# Side-chain swaps in a minibinder for RuvA

The binder covers a patch of RuvA, a subunit of the bacterial Holliday junction branch migration complex, where several strands present mostly hydrophobic side chains. A glycine-rich turn borders the patch on one side and a charged loop on another. The binder has 68 residues arranged in three helices.

Target sequence: MSPIARLRGVVLERGPGWLIVEVGGLGLQVYASAAALSSAREGETVELHTHLVVRDESWALYGFPTREELELFRSLIGVGGVGPRLALALLSALGAPALSDAIARGDADALARTPGVGRKLAGRIVLELRGRLAAEAATPPEQREVLEALLALGYSRDEAREALRLADLPPDAPLEEKLRAVLRRLAR

Starting binder: SEEELKKEFKKAAEEFEKALKKVAGSDAPVKQLKKLVKAMEKGAKDEEAWAAQIDFLENMTAQLKAQQ

All structures and binding effects described here are computed, and none has been measured. Each mutant is made from, and compared with, the parent sequence, meaning the best design up to that point.

## The hydrophobic strands and their edge

A52W+F56W+M60I greatly reduces predicted binding. In the parent sequence, binder F56 lies against target L7 and L28, M60 meets target L52 and L61, and A52 just reaches target V23 and G24. The mutant cannot be placed reliably on RuvA. Two tryptophans and a β-branched isoleucine may not fit this closely covered surface, though no single swap can be blamed.

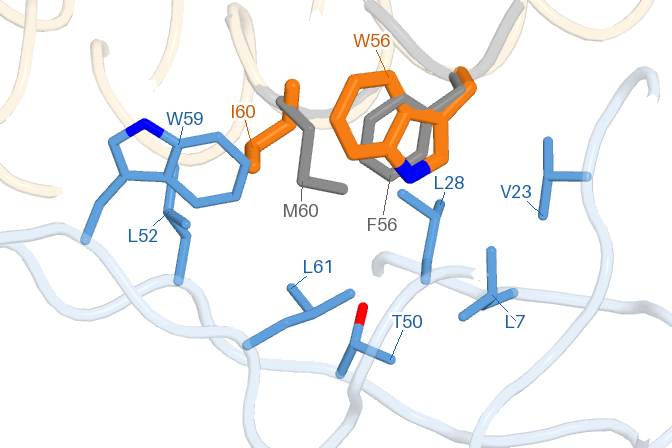
F56W and M60I, laid onto the parent's pose near target L7, L28, L52 and L61, with old side chains gray, new ones orange and target residues blue. In every panel, a dashed line is a polar contact in that particular model; some don't hold up in repeat predictions, and the text doesn't count them.

With F16M+K38E, predicted binding is improved. Binder F16 rests on target L52, whereas M16 only grazes it, and position 38 has no lasting contact as either lysine or glutamate. Elsewhere, binder L36 gains target L28 and A39 gains target L26, while L20 loses target W59 and Q67 loses its side-on contact with target H51. A flexible methionine may let the helices settle differently, but the two swaps are not separated. Both are carried forward.

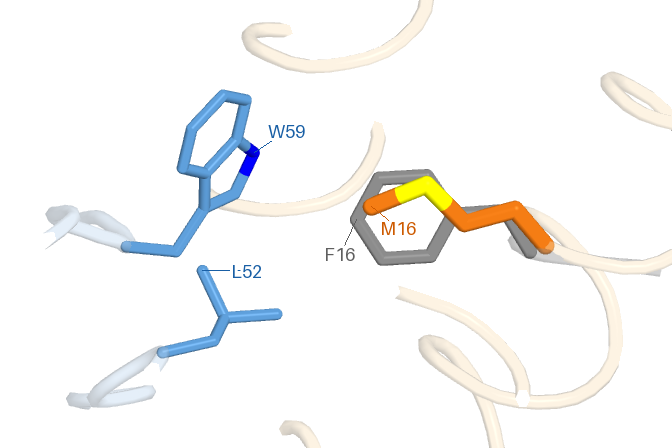
F16M beside target L52 and W59.

Q32E+Q63W is predicted to be strongly deleterious. Both glutamines hydrogen-bond to the target backbone in the parent sequence: Q32 at W59, and Q63 at T50 and L52. The mutant has no dependable binding pose. A glutamine amide can both donate and accept hydrogen bonds, which suits an exposed strand edge. Glutamate cannot normally donate and tryptophan is far bulkier, so either could disrupt this pairing.

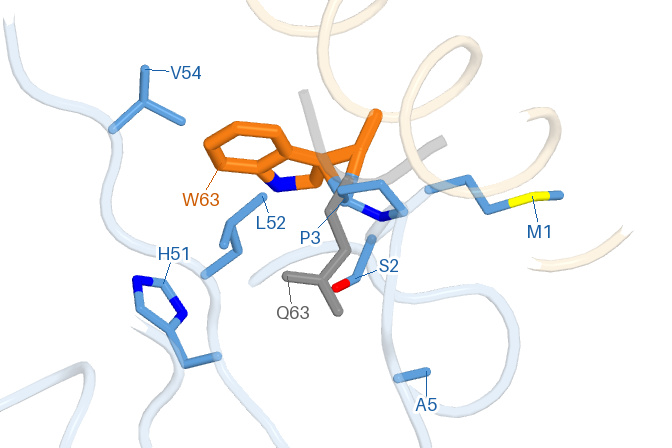
Q63W near target A5, H51, L52 and V54.

## The charged loop and the glycine turn

Predicted binding improves with G25K+S26G, in the binder's first loop. G25 hardly reaches target D56, but K25 lies against it. G26 gives up the serine's hydrogen bond to the backbone of that same aspartate. A positive side chain near an acidic loop is plausibly helpful, although no salt bridge is seen, and glycine may ease the binder's turn. The pair joins the parent sequence.

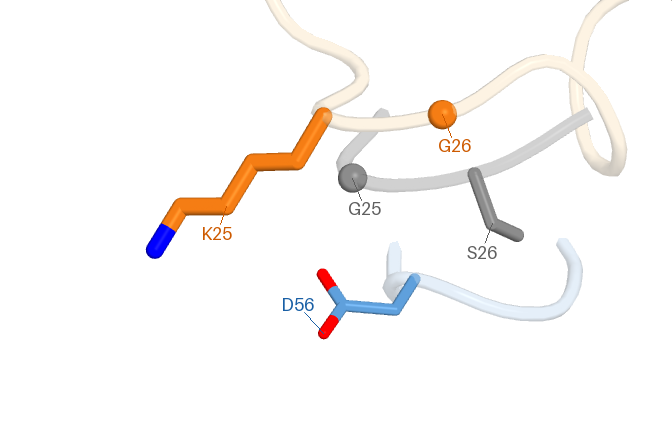
G25K and S26G beside target D56.

A44L+A49W sharply reduces predicted binding. Binder position 44 stays clear of RuvA, and W49 touches target G24 as the alanine does. The losses lie elsewhere: binder Q32 leaves target S58, L36 leaves target L28, and F56 leaves target V23, while A62 picks up target P3. A large ring against the glycine turn may lever the binder out of position.

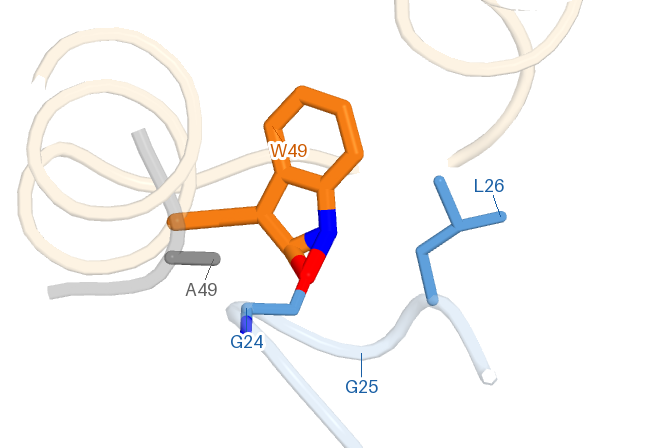
A49W beside target G24, G25 and L26.

For P29I+Q32T, the predicted effect is highly deleterious. Binder P29 nestles among target V54, D56, E57 and S58, and its backbone hydrogen-bonds to target W59. I29 touches only S58 and W59 and lacks that bond. T32 merely brushes target E57, losing the glutamine's backbone bond to W59. Binder M16 and L33 now reach W59, but L36 and A39 lose target L28 and L26. The compact proline and long glutamine appear better shaped for this loop than the β-branched replacements.

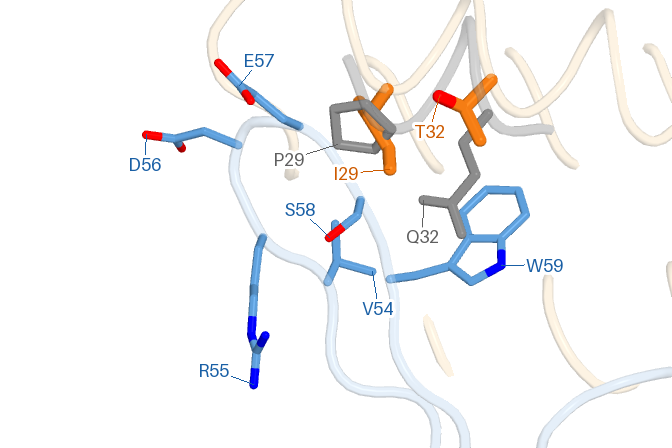
P29I and Q32T against the target segment from V54 to W59.

A28G+G43A+K65R is predicted to be beneficial. Binder G28 only skims target D56 and E57, where the alanine rests on E57. A43 adds a contact with target G25 that glycine lacks, and position 65 remains away from RuvA. Binder Q67 regains its side-on contact with target H51, and L36 loses target L28. The new methyl at 43 may fill a small gap and stabilize helix 2, though its contribution is not isolated. All three swaps are kept.

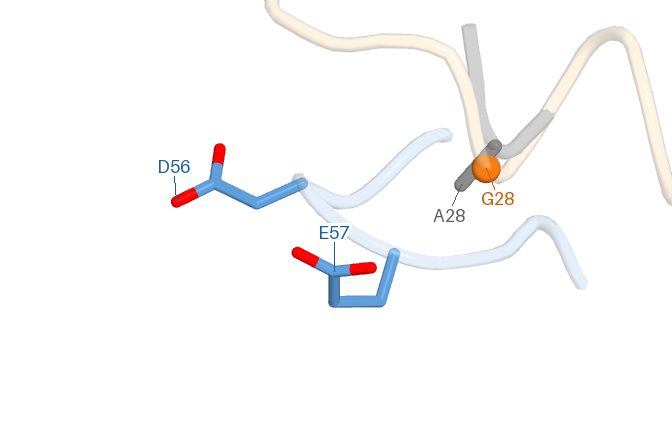
A28G beside target D56 and E57.

## The target's N-terminus and the binder's hydrophobic face

N59D+A62S leaves predicted binding essentially unchanged. Binder N59 lightly touches target I4, A5 and R6, and D59 settles on A5. S62 reaches target P3, while binder Q67 loses its side-on contact with target H51. This rim seems to tolerate small polar residues without rewarding them. The parent sequence stays as it is.

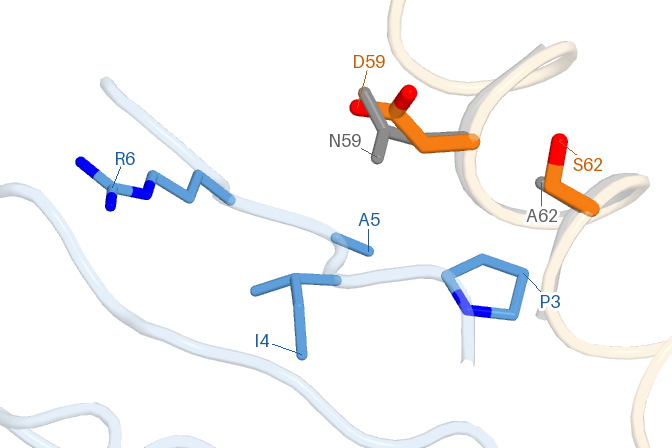
N59D and A62S near target P3, I4, A5 and R6.

Predicted binding is much reduced by M16E+A62L. In the parent sequence, binder M16 is only marginally in touch with target L52, and A62 has no persistent partner. No trustworthy complex emerges for the mutant. Such sparse contacts do not explain the loss. Phenylalanine and methionine are both accommodated at 16, so a charge there may disturb the binder's own hydrophobic core, but the leucine could also contribute.

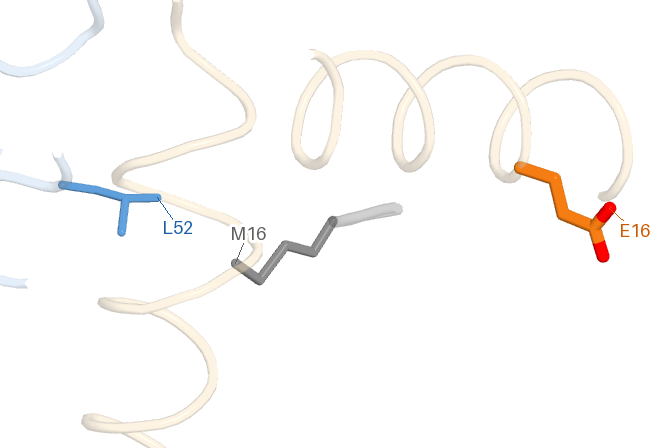
M16E, laid onto the parent's pose near target L52.

L20E+A43V is also predicted to be severely deleterious. Binder L20 covers target V54 and W59 in the parent sequence, and A43 sits against target G25. The mutant's position on RuvA is uncertain. Glutamate would put a charge against two hydrophobic side chains, and valine would add a branch close to the target backbone. Either could account for the result.

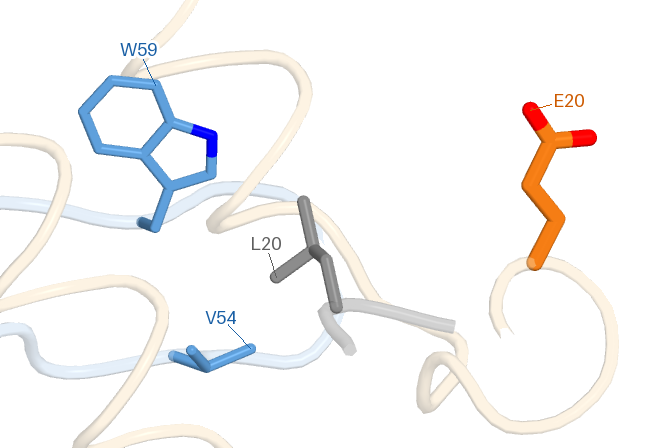
L20E, laid onto the parent's pose near target V54 and W59.

The predicted effect of N59D+A66E is neutral. Binder D59 again rests on target A5. E66, replacing an alanine with no regular contact, hydrogen-bonds to target S2 and forms a salt bridge with target R74, while binder Q67 again loses its side-on contact with target H51. Exposed polar pairs compete with water, which may be why they bring no net gain. Neither swap is kept.

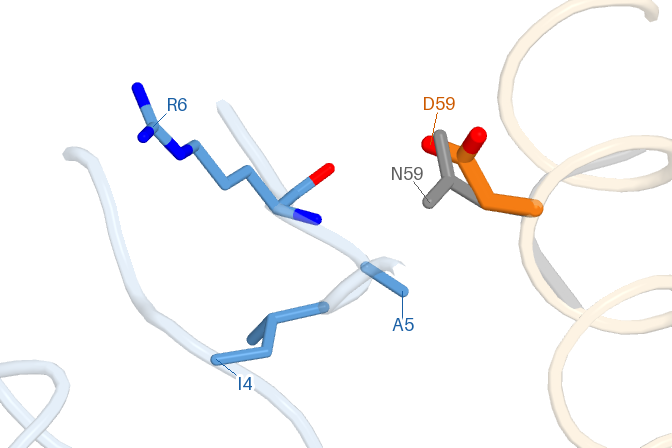
N59D near target I4, A5 and R6.

## Around target W59 and the end of helix 3

P29M+L36D+A62I brings a large reduction in predicted binding. Binder M29 still lies along the charged loop but loses target V54 and the backbone bond to target W59. D36 scarcely meets the W59 side chain that leucine covers, and the unchanged binder Q32 loses both its backbone bond and its contacts with target S58 and W59. New contacts from binder I62 and N59 to target I4, and from Q63 to target L52, do not compensate. The likely cost is the loosened grip around W59, where aspartate is a poor partner for an aromatic face.

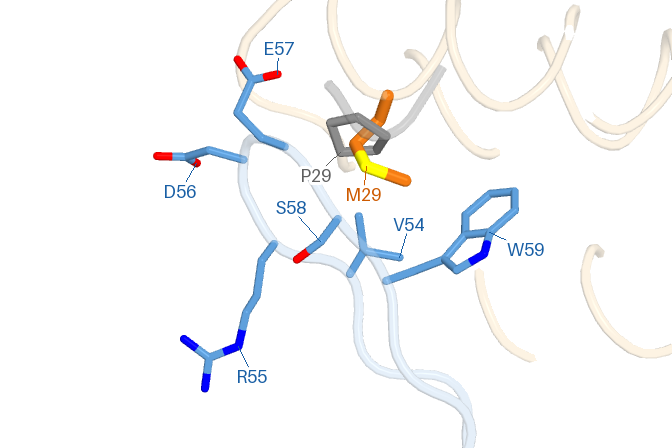
P29M against the target segment from V54 to W59.

With Q63R+A66F, predicted binding is reduced. Binder R63 keeps the contact with target A5 but loses the glutamine's hydrogen bonds to target T50 and the L52 backbone. It also brings a positive charge near target R74, which F66 only grazes. Lost bonds and repulsion are both plausible causes, consistent with the earlier mutant that replaced Q63.

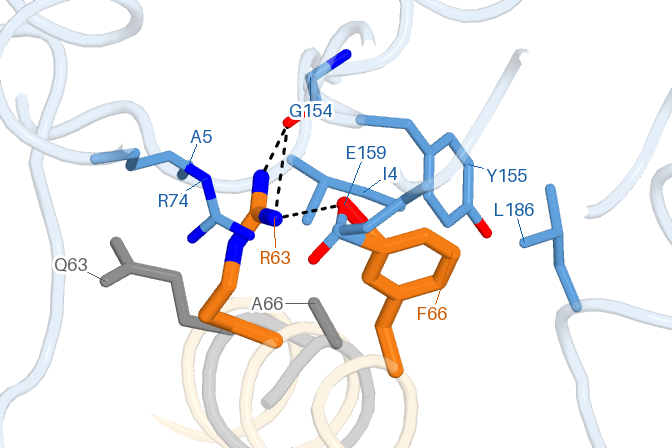
Q63R and A66F near target I4, A5 and R74.

## The margins of the patch

A24L+A43L is predicted to be very deleterious. Binder L24 makes fuller contact with target V54 than alanine does, and L43 extends from target G25 to L26. Binder M16 gains target W59 and L36 gains target L26 and L28, while A39 loses L26. The contacts alone do not explain so large a drop. The leucines may be wedging the binder into a less favorable fit.

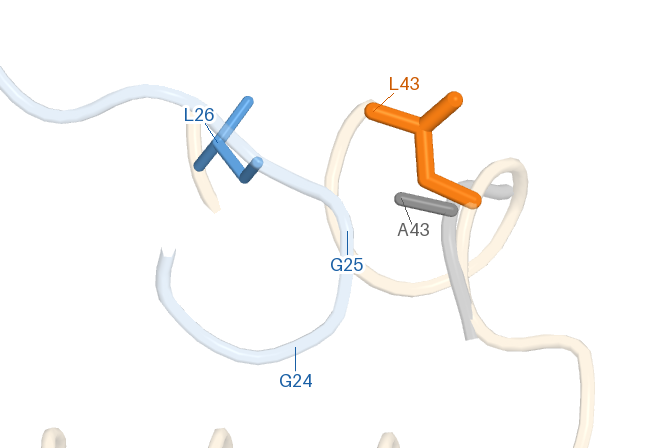
A43L beside target G24, G25 and L26.

Predicted binding is about unchanged for L33A+Q67N. Binder position 33 only brushes target W59 with either side chain. The shorter N67 loses the backbone bond to target L52 and retains only faint contact with target S2, H51, L52 and R74. Binder Q63 loses its bond to target T50, and M60 shifts from target L61 to W59. These particular bonds therefore appear dispensable, but the mutant is not carried forward.

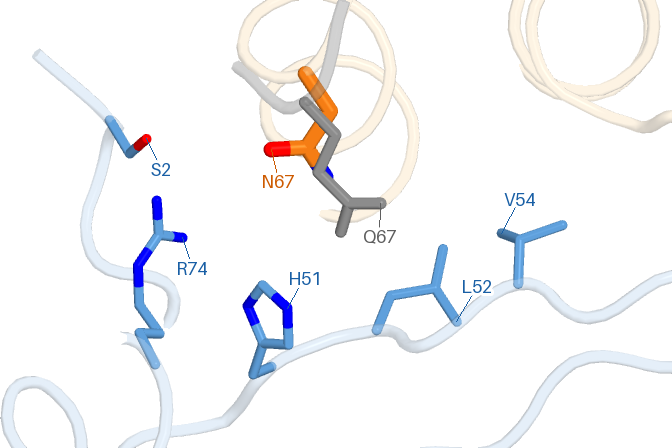
Q67N near target S2, H51, L52 and R74.

V23M+A43L+N59V reduces predicted binding substantially. Binder M23 touches target V54 as the valine does, V59 rests on target A5, and L43 again spans target G25 and L26. Binder M16 gains target W59, while A39 again loses L26 and P29 loses target E57. Every mutant with a residue larger than alanine at 43 fares poorly, suggesting limited room, although each also carries other swaps.

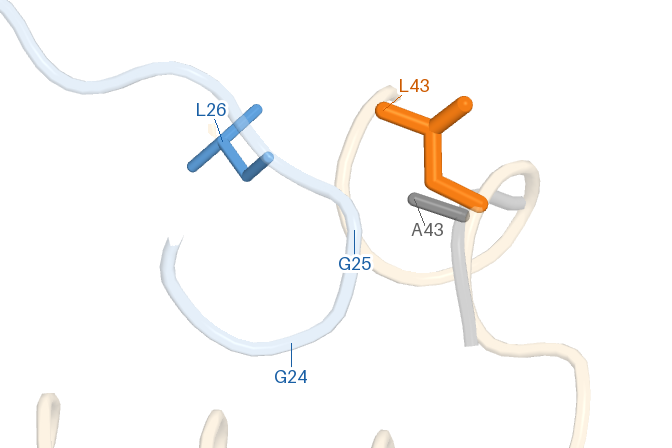
A43L in the triple mutant, beside target G24, G25 and L26.

## The resulting complex

The best design overall is F16M+G25K+S26G+A28G+K38E+G43A+K65R. Its predicted binding is greatly improved over the starting binder, and its interface is modelled with confidence.

Final binder: SEEELKKEFKKAAEEMEKALKKVAKGDGPVKQLKKLVEAMEKAAKDEEAWAAQIDFLENMTAQLRAQQ

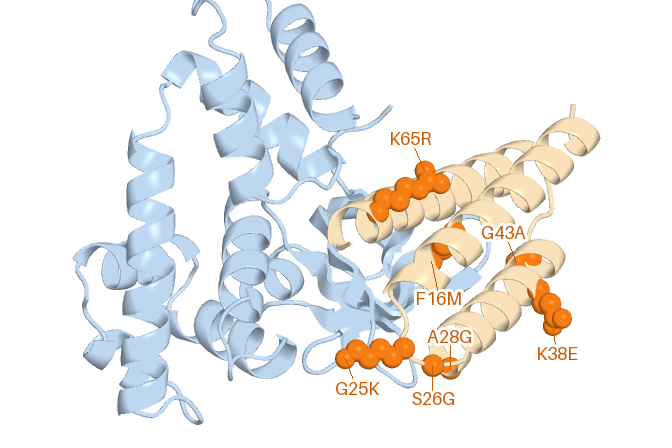
The whole final complex, with the target pale blue, the binder pale orange and side chains that differ from the start as orange spheres.

## What RuvA wants from a binder

The predictions favor a hydrophobic face of closely fitted side chains. Binder F56 and M60 cover the target strands around L7, L28, L52 and L61, with L64 also on L52. Binder L20, V23 and L36 cover target V54 and W59, and A39 and M40 meet target L26.

At the edges, they favor proline at binder position 29 against the charged loop, and glutamines at 32 and 63 to hydrogen-bond with the target backbone. Beside the glycine turn, where binder Q53 bonds to target G24, alanines at 43 and 49 appear to be the right size. Methionine at 16 and the K25, G26 and G28 loop belong to the improved designs, though each arrives with other swaps.

The predictions argue against acidic residues at binder positions 16, 20 and 36, bulky residues against the glycine turn or the strands, and a positive charge at 63 near target R74. Extra polar contacts at the target's N-terminal rim are tolerated but bring no predicted gain.